# Designing a minibinder against a DUF47 domain-containing protein

The target, a DUF47 domain-containing protein from unclassified Acidobacteriota: MGLSSIVRFLLPRDDKFLNSFEQAADNLKKAGELYVRLSKVNSRVELIGLRDEIKRLEHIGDELTHKIFEDLNLSFITPFDREDIYELAKGIDDVLDLIDHVADLLVLYQIDKLENDVALLLTVASRAIEEIHQSVRLLRQMNYNSVREHIVRVHEMENEGDRLYRLFMGKLFGEQKDAILLLKYNSLFNEMEHAIDKCEDLMNSIESIMLKNA

The starting binder: QPAAFSSEEKKRLRALNRRAVDALIEEIDDQGSPAFKRLLAMFRQYGSFDPSDLDRFEDFLDDYEAER

In silico complex, binder last:
């Protein structure tokens, strides 16, 4: 335990990082809600509208990430390790980037309607994002027990996402005869699964922060 | 009951998948060619992967790219 850790314990904590993380998590939660709606569109116009809204939230998230990095460079004392602040901010940005990319692929590939079972991958990611959102708000407590169930649920969601991904890839490669459609859906499913994986990575970062500072 | 992918194996699979997709896209206008058919057949064989196939997938892509 270094001198910086002792000083942080004895001094009032600067809330700007926690406030920025809460804003970033709120923004990510909004993006997760729109993400599920991608599976419910009935037209290309509606799809493009949702993609544009998700991209606006990605820009807001990028600005929040840059603010966190700027504040990190300017701050002498931080509420927890600088490397963890960087990793948490990057993790939120990465999930949002992947959600934005899935929306872009749907527009680019002209996939205006998703099969209902494929839509479950979007739902799994959105549910993981809700657990992340609640967990970020619990960072002020620095209490591992407060987030333990959220961590377990996100791990379970990653397992379900992996199972669905493997099922859909197996069906795709076994049944899809059109090489162009095979390539489009292969890319789409990979990005959807990657978004779920990044949600788990992000929860692992939150777990590490909680364990270090409990 | 396919074996679960480790985090490192998932990263490797994503990279190999990207390479295969790029190669298929380069040949997409000549889908009747032996090269395209061979690449697509390989991709179908390894596309829903077991981790034990990653070395063979990579070897195939290395050879395919070297022959181009």
């Amino acid at each position: 335990m270094g001198l910086s850790s002792i000083v942080r314990f004895l001094l009032p904590r600067d809330d700007k990082f926690l406030n920025s993380f809460e804003q970033a998590a709120d923004n990510l939660k909004k993006a997760g809600e729109l993400y599920v709606r991608l599976s419910k569109v009935n037209s290309r116009v509606e799809l493009i509208g949702l993609r544009d809204e998700i991209k606006r939230l990605e820009h807001i998230g990028d600005e929040l990430t840059h603010k966190i990095f700027e504040d990190l460079n300017l701050s002498f004392i931080t509420p927890f390790d600088r490397e963890d602040i960087y990793e948490l901010a990057k993790g939120i940005d990465d999930v949002l980037d992947l959600i934005d990319h899935v929306a872009d692929l749907l527009v680019l590939y002209q996939i205006d309607k998703l099969e209902n079972d494929v839509a479950l991958l979007l739902t799994v990611a959105s549910r993981a994002i809700e657990e992340i959102h609640q967990s970020v708000r619990l960072l002020r407590q620095m209490n591992y027990n407060s987030v333990r169930e959220h961590i377990v649920r996100v791990h379970e969601m990653e397992n379900e996402g992996d199972r669905l991904y493997r099922l859909f890839m197996g069906k795709l490669f076994g049944e899809q005869k059109d090489a162009i459609l095979l390539l489009k859906y292969n890319s789409l499913f990979n990005e959807m699964e990657h978004a779920i994986d990044k949600c788990e990575d992000l929860m692992n970062s939150i777990e590490s922060i909680m364990l270090k500072n409990a | 009951q396919p074996a679960a992918f480790s985090s490192e194996e998932k990263k490797r699979l994503r990279a190999l998948n990207r390479r295969a997709v790029d190669a298929l896209i380069e040949e997409i206008d000549d889908q009747g060619s032996p090269a395209f058919k061979r690449l697509l057949a390989m991709f179908r064989q390894y596309g829903s992967f077991d981790p034990s196939d990653l070395d063979r997938f990579e070897d195939f892509l290395d050879d395919y790219e070297a022959e181009r």

Every structure and outcome here is a computer prediction, and no binding has been measured.

## The binder's second helix and nearby positions

Is binding predicted to be better after Q31W, R44I and S48W, or not?

Result: It's predicted to be worse, so the starting binder remains the working design. Its Arg44, in the second helix, hydrogen-bonds to the target backbone at Phe173 and Gln176, which an isoleucine side chain cannot do. Binder Gln31 only grazes the target, and Ser48 makes no lasting contact. The mutant cannot be placed reliably, leaving the cause uncertain.

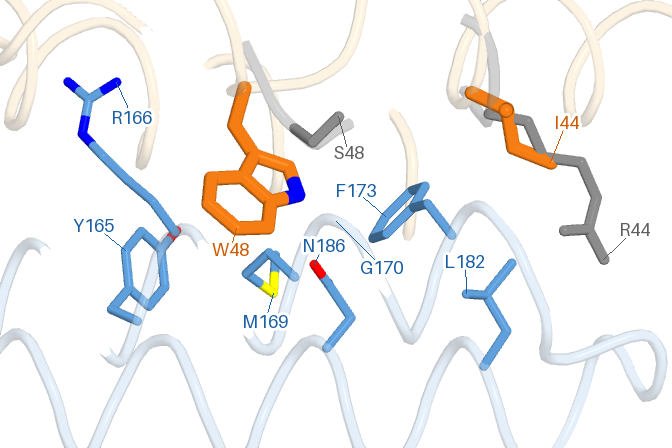
S48W and R44I are overlaid on the earlier pose near target Met169, Phe173 and Leu182, with old side chains gray, new ones orange and target residues blue. Only one of the repeated predictions is pictured each time, with dashes for its possible hydrogen bonds; some don't hold up in repeat predictions, and the text doesn't count them.

Is the V21W, R44I, G47I mutant expected to bind more tightly than the working design?

Result: No, predicted binding is weaker, and the mutant is dropped. The binder again gives up Arg44. Tryptophan may also crowd the spot where its Val21 rests on target Leu183, as may isoleucine where Gly47 skims target Met169 and Phe173. With no clear bound arrangement, these remain guesses.

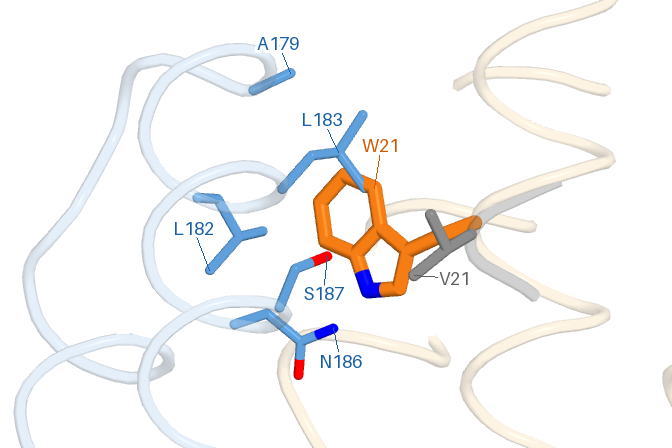
V21W is overlaid on the earlier pose beside target Leu183 and Asn186.

## The binder's first helix

Do S7R, R14M and R18Q compromise predicted binding?

Result: They don't; they strengthen it greatly in the model, and this becomes the working design. Binder Ser7 has no steady partner, whereas Arg7 forms salt bridges with target Glu200 and Asp201. Met14 trades the old arginine's salt bridges to target Glu193 and Asp197 for packing against Asn190, Glu193 and His194. Binder position 18 stays out of contact. The new charge pairing and the flexible, nonpolar methionine could both help, but their shares cannot be separated.

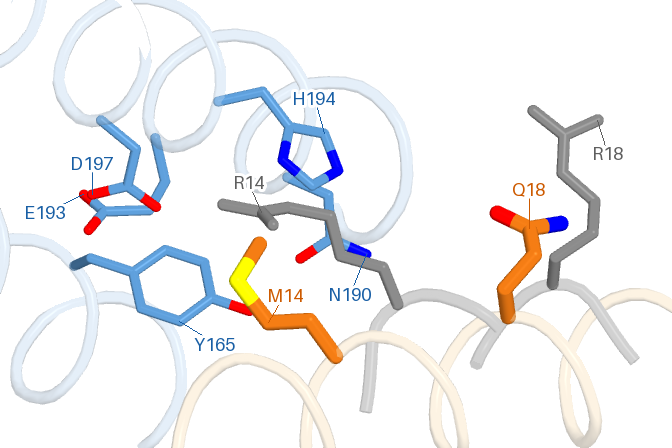
R14M and R18Q are shown with target Asn190, Glu193, His194 and Asp197.

If we swap in K10R, L13I, R44W and F49Y, does the modelled binder hold onto the target any differently?

Result: Yes, it's predicted to lose much of its hold, and the working design stays. Binder Lys10 pairs with target Glu158, Asp162, Glu193 and Asp197; arginine keeps the charge but may fit this cluster poorly. Trp44 also replaces the arginine that bonds to the target backbone. Binder Leu13 merely brushes target Arg166, and Phe49 bonds to it through its own backbone. The mutant has no dependable placement to show which change matters.

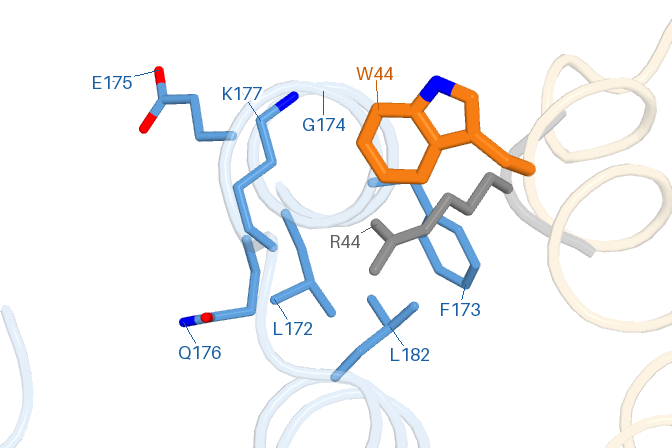
R44W is overlaid on the earlier pose near target Phe173, Gln176 and Lys177.

Does predicted binding improve after A4P, V21A and Y64F, or not?

Result: It improves, yes, and all three mutations are carried forward. The smaller Ala21 only grazes target Leu183 and Asn186, where valine packs against Leu183. Binder positions 4 and 64 have no steady contact before or after. Binder Phe36 takes over from Leu40 against target Ala179, while Phe43 and Arg44 lose some packing. The helices may settle differently, but the contacts don't explain the gain.

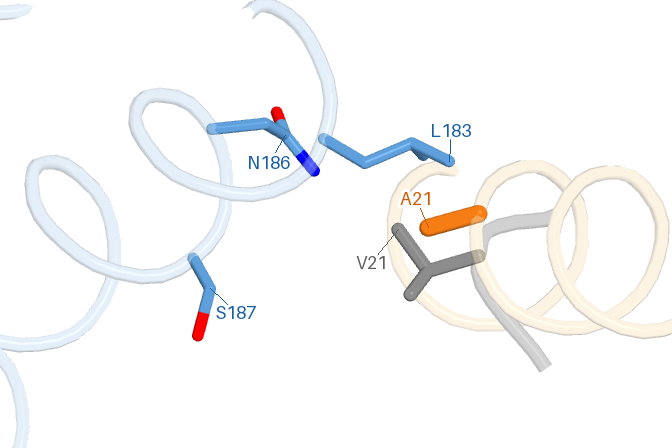
V21A is shown beside target Leu183, Asn186 and Ser187.

## Around the target's Phe173

Should the I28R, F43Y, R44I mutant bind more tightly than the working design, by prediction?

Result: No, modelled binding is far weaker, so it is set aside. Binder Ile28, in a loop, lies against target Ile180, and Phe43 against target Phe173. The mutations bring a charge and a hydroxyl to these oily contacts while removing Arg44's hydrogen bonds. Any of these could hurt, and no trustworthy complex emerges to tell them apart.

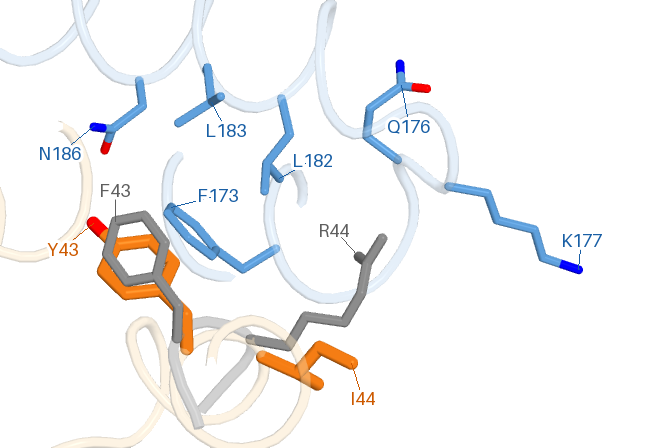
F43Y and R44I are overlaid on the earlier pose near target Phe173, Lys177 and Leu182.

Is predicted binding compromised by R7K, F43Y and Y46A?

Result: Yes, the model has it severely compromised, and none is kept. Lysine preserves the charge of binder Arg7 but has less reach toward target Glu200 and Asp201. Tyr43 again adds a hydroxyl near target Phe173. Ala46 removes a ring that lies against target Met169 and Phe173 and hydrogen-bonds to Tyr165. The mutant's position is unresolved, so no single loss can be blamed.

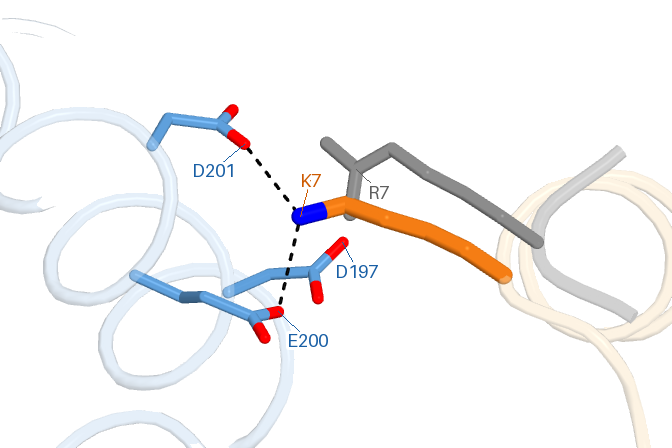
R7K is shown with target Asp197, Glu200 and Asp201.

## The target's acidic patch and beyond

With R7Q, K10R, M14R and F43V swapped in, is the binder expected to hold on any differently?

Result: Yes, its predicted hold is much poorer, and the working design stands. Neutral Gln7 cannot form salt bridges, Arg10 reshapes the charge in the target's acidic cluster, and Arg14 displaces the methionine packed against target Tyr165, Asn190, Glu193 and His194. Val43 is probably too short to replace the ring against target Phe173. No reliable docking is found to check these ideas.

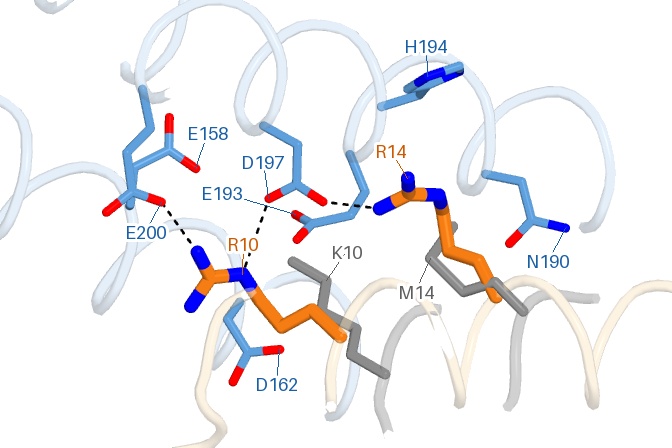
K10R and M14R are shown among target Glu158, Asp162, Glu193 and Asp197.

Is modelled binding better after R7S, M14R, K37Q and Q45F, or not?

Result: It's predicted to be far worse, so the mutant is discarded. Binder positions 7 and 14 return to their starting residues. Arg14 regains its salt bridges to target Glu193 and Asp197, but Ser7 only skims Asp197 and Asp201, and binder Lys10 loses target Asp162. Binder positions 37 and 45 remain out of contact. This supports Arg7 and Met14 as a pair, without isolating either.

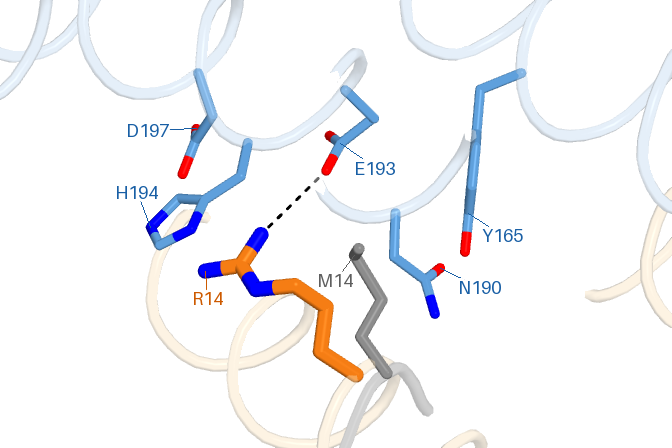
M14R is shown with target Glu193, His194 and Asp197.

Does the model have the M14P, L24E, F43I mutant binding more tightly than the working design?

Result: No, computed binding is much weaker, and nothing carries over. Proline removes Met14's packing and may disrupt the binder's first helix. Glu24 puts a charge where leucine meets target Leu183, and Ile43 lacks the ring that meets target Phe173. These are plausible costs, though the mutant finds no convincing position.

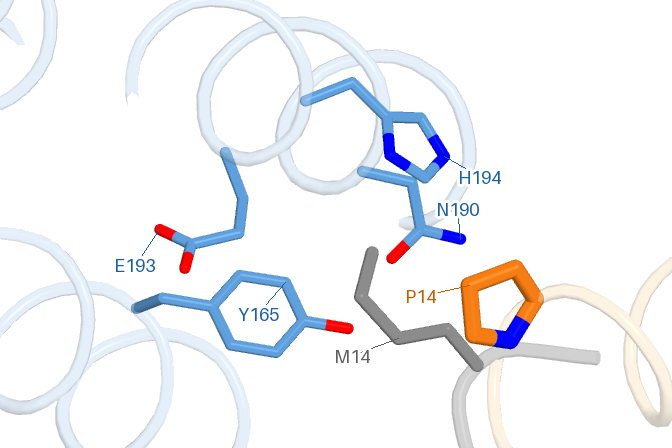
M14P is overlaid on the earlier pose near target Tyr165, Asn190, Glu193 and His194.

Would K10T, Q31R and F43I compromise binding in the model?

Result: Yes, predicted binding suffers badly, and the working design is retained. Short, neutral threonine cannot reproduce binder Lys10's salt bridges to the target's acidic cluster. Phe43 is lost again, and Arg31 adds a charge where glutamine brushes target Ala179 and Ile180. How this mutant sits is uncertain, as is each mutation's share.

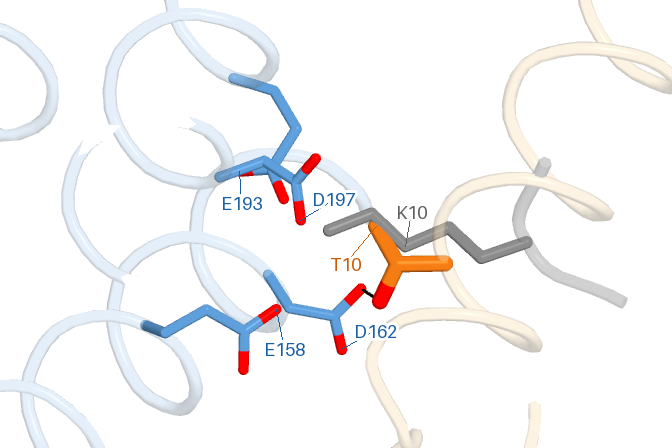
K10T is shown with target Glu158, Asp162, Glu193 and Asp197.

If R7G, L13S and R44Y go in, does the predicted hold on the target change?

Result: Yes, it loosens sharply in the model, so these are left behind. Binder Gly7 and Ser13 make no steady contact, and the salt bridges to target Glu200 and Asp201 vanish. Tyr44 packs against target Phe173 and Leu182 but loses arginine's hydrogen bonds to the backbone. Binder Phe5 and Phe43 also gain packing, which apparently cannot make up for the missing polar contacts.

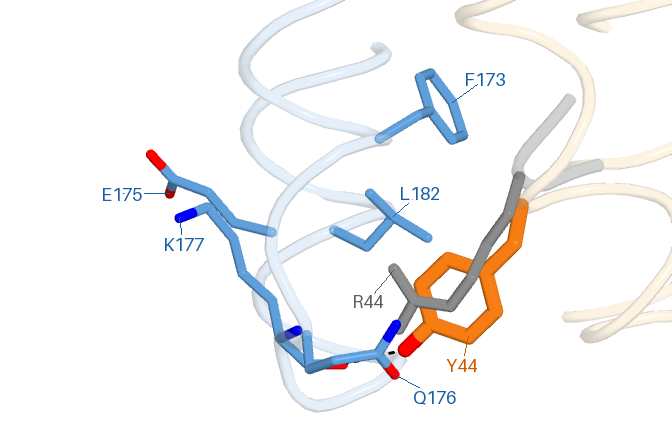
R44Y is shown with target Phe173, Gln176, Lys177 and Leu182.

## The middle of the interface and its edges

Is binding expected to be better after N17S, F36L and Y46W, or not?

Result: It's far worse by prediction, and the working design is unchanged. Binder Asn17 hydrogen-bonds to target Asn186 and Asn190, which serine may be too short to reach. Leu36 offers target Ala179 less surface than phenylalanine, and Trp46 may be too bulky beside target Met169 and Phe173. The model settles on no arrangement that could confirm this.

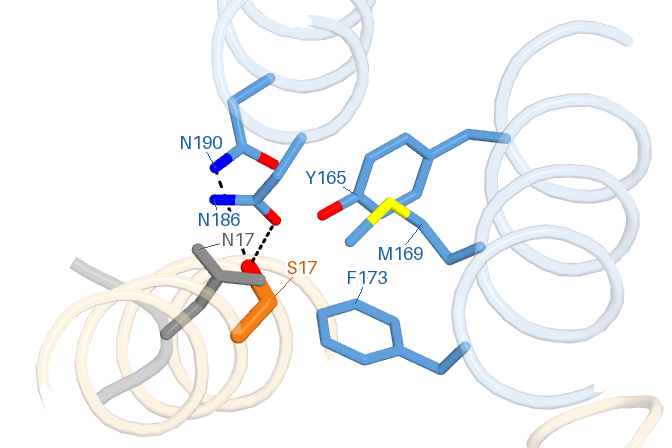
N17S is shown near target Asn186 and Asn190.

Is the R7N, F43Y, F49E mutant predicted to bind more tightly than the working design?

Result: No, it's expected to bind far more weakly and goes no further. Asn7 lacks the charge to pair with target Glu200 and Asp201, and Tyr43 features in another loss. Binder Phe49 bonds to target Arg166 through its backbone, which glutamate could also do, although the loop might shift. Without a credible placement, the cause stays open.

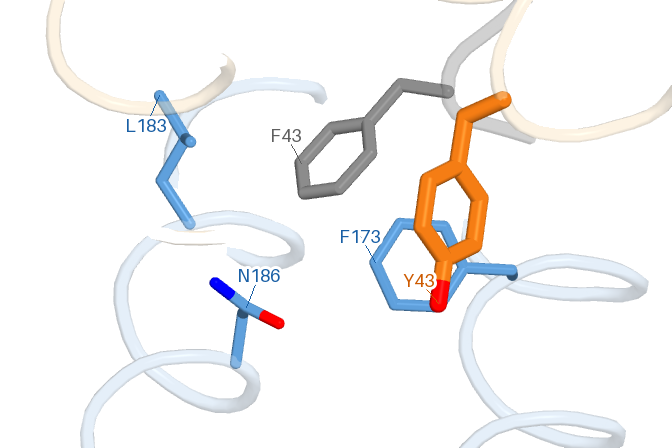
F43Y is overlaid on the earlier pose beside target Phe173, Leu183 and Asn186.

Do L13V, I25H and F36E compromise the computed binding?

Result: Yes, predicted binding falls steeply, and they are not adopted. Binder Leu13 and Ile25 only lightly touch target Arg166 and Leu183, respectively, while Phe36 rests on target Ala179. A charged glutamate at that nonpolar contact is one suspect, but the changes might also disturb the binder's fold. The mutant cannot be positioned with any certainty.

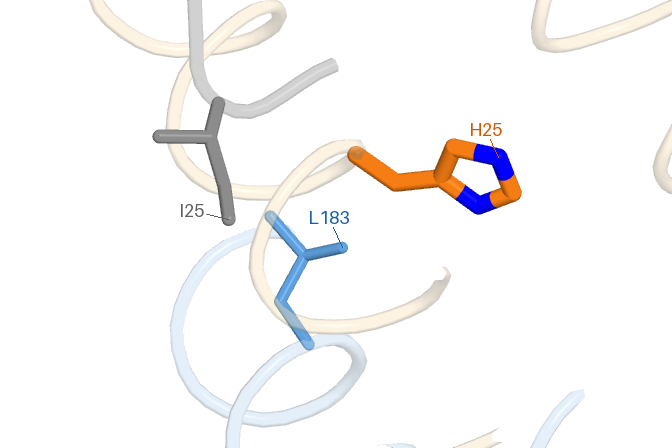
I25H is overlaid on the earlier pose next to target Leu183.

If we swap in A3V, G32D, Y46Q and D59R, does the modelled binder hold on any differently?

Result: Yes, it's predicted to hold on better, and this becomes the working design. Binder Gln46 still packs against target Phe173 but gives up tyrosine's contacts with Tyr165, Arg166 and Met169. Binder Phe43 now also reaches target Leu182 and Leu183, and Phe5 rests on Arg166. The other mutated positions have no steady contact. Slimmer glutamine may let its neighbours settle closer, though it cannot be credited alone.

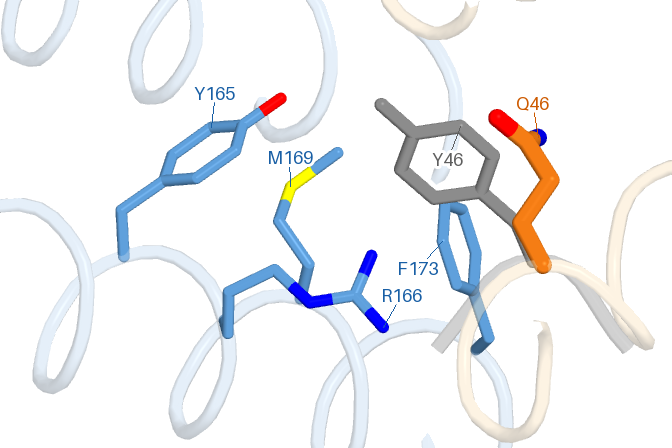
Y46Q is shown with target Tyr165, Arg166, Met169 and Phe173.

## The whole interface

That last mutant is the best overall, with a confidently modelled interface and predicted binding far better than at the start. It carries A3V, A4P, S7R, R14M, R18Q, V21A, G32D, Y46Q, D59R and Y64F.

Its sequence: QPVPFSREEKKRLMALNQRAADALIEEIDDQDSPAFKRLLAMFRQQGSFDPSDLDRFERFLDDFEAER

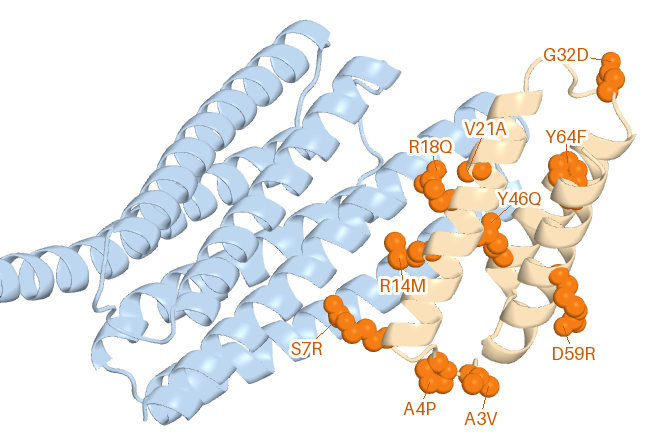
The final complex has the target in pale blue, the binder in pale orange and the side chains that differ from the start as orange spheres.

What does this target want from a binder? Since mutations always come in groups, the evidence for each position is indirect. Along the binder's first helix, the predictions favor positive charge facing the target's acidic patch: Arg7 for Glu200 and Asp201, and Lys10 for Glu158, Asp162, Glu193 and Asp197. They then favor nonpolar Met14 against target Asn190, Glu193 and His194, and an amide, Asn17, bonding to target Asn186 and Asn190.

Further along, they favor hydrophobic side chains: binder Leu24 on target Leu183, Ile28 on Ile180, Phe36 on Ala179, and Phe43 against Phe173, Leu182 and Leu183. Binder Arg44 supplies hydrogen bonds to the target backbone at Phe173 and Gln176. Modest side chains, Ala21 and Gln46, are accommodated.

The predictions argue against charges at the hydrophobic contacts, tryptophan at binder positions 21 and 46, and replacing Arg7, Lys10, Met14, Phe43 or Arg44. Even the conservative swaps R7K, K10R and F43Y appear only in mutants predicted to bind far worse.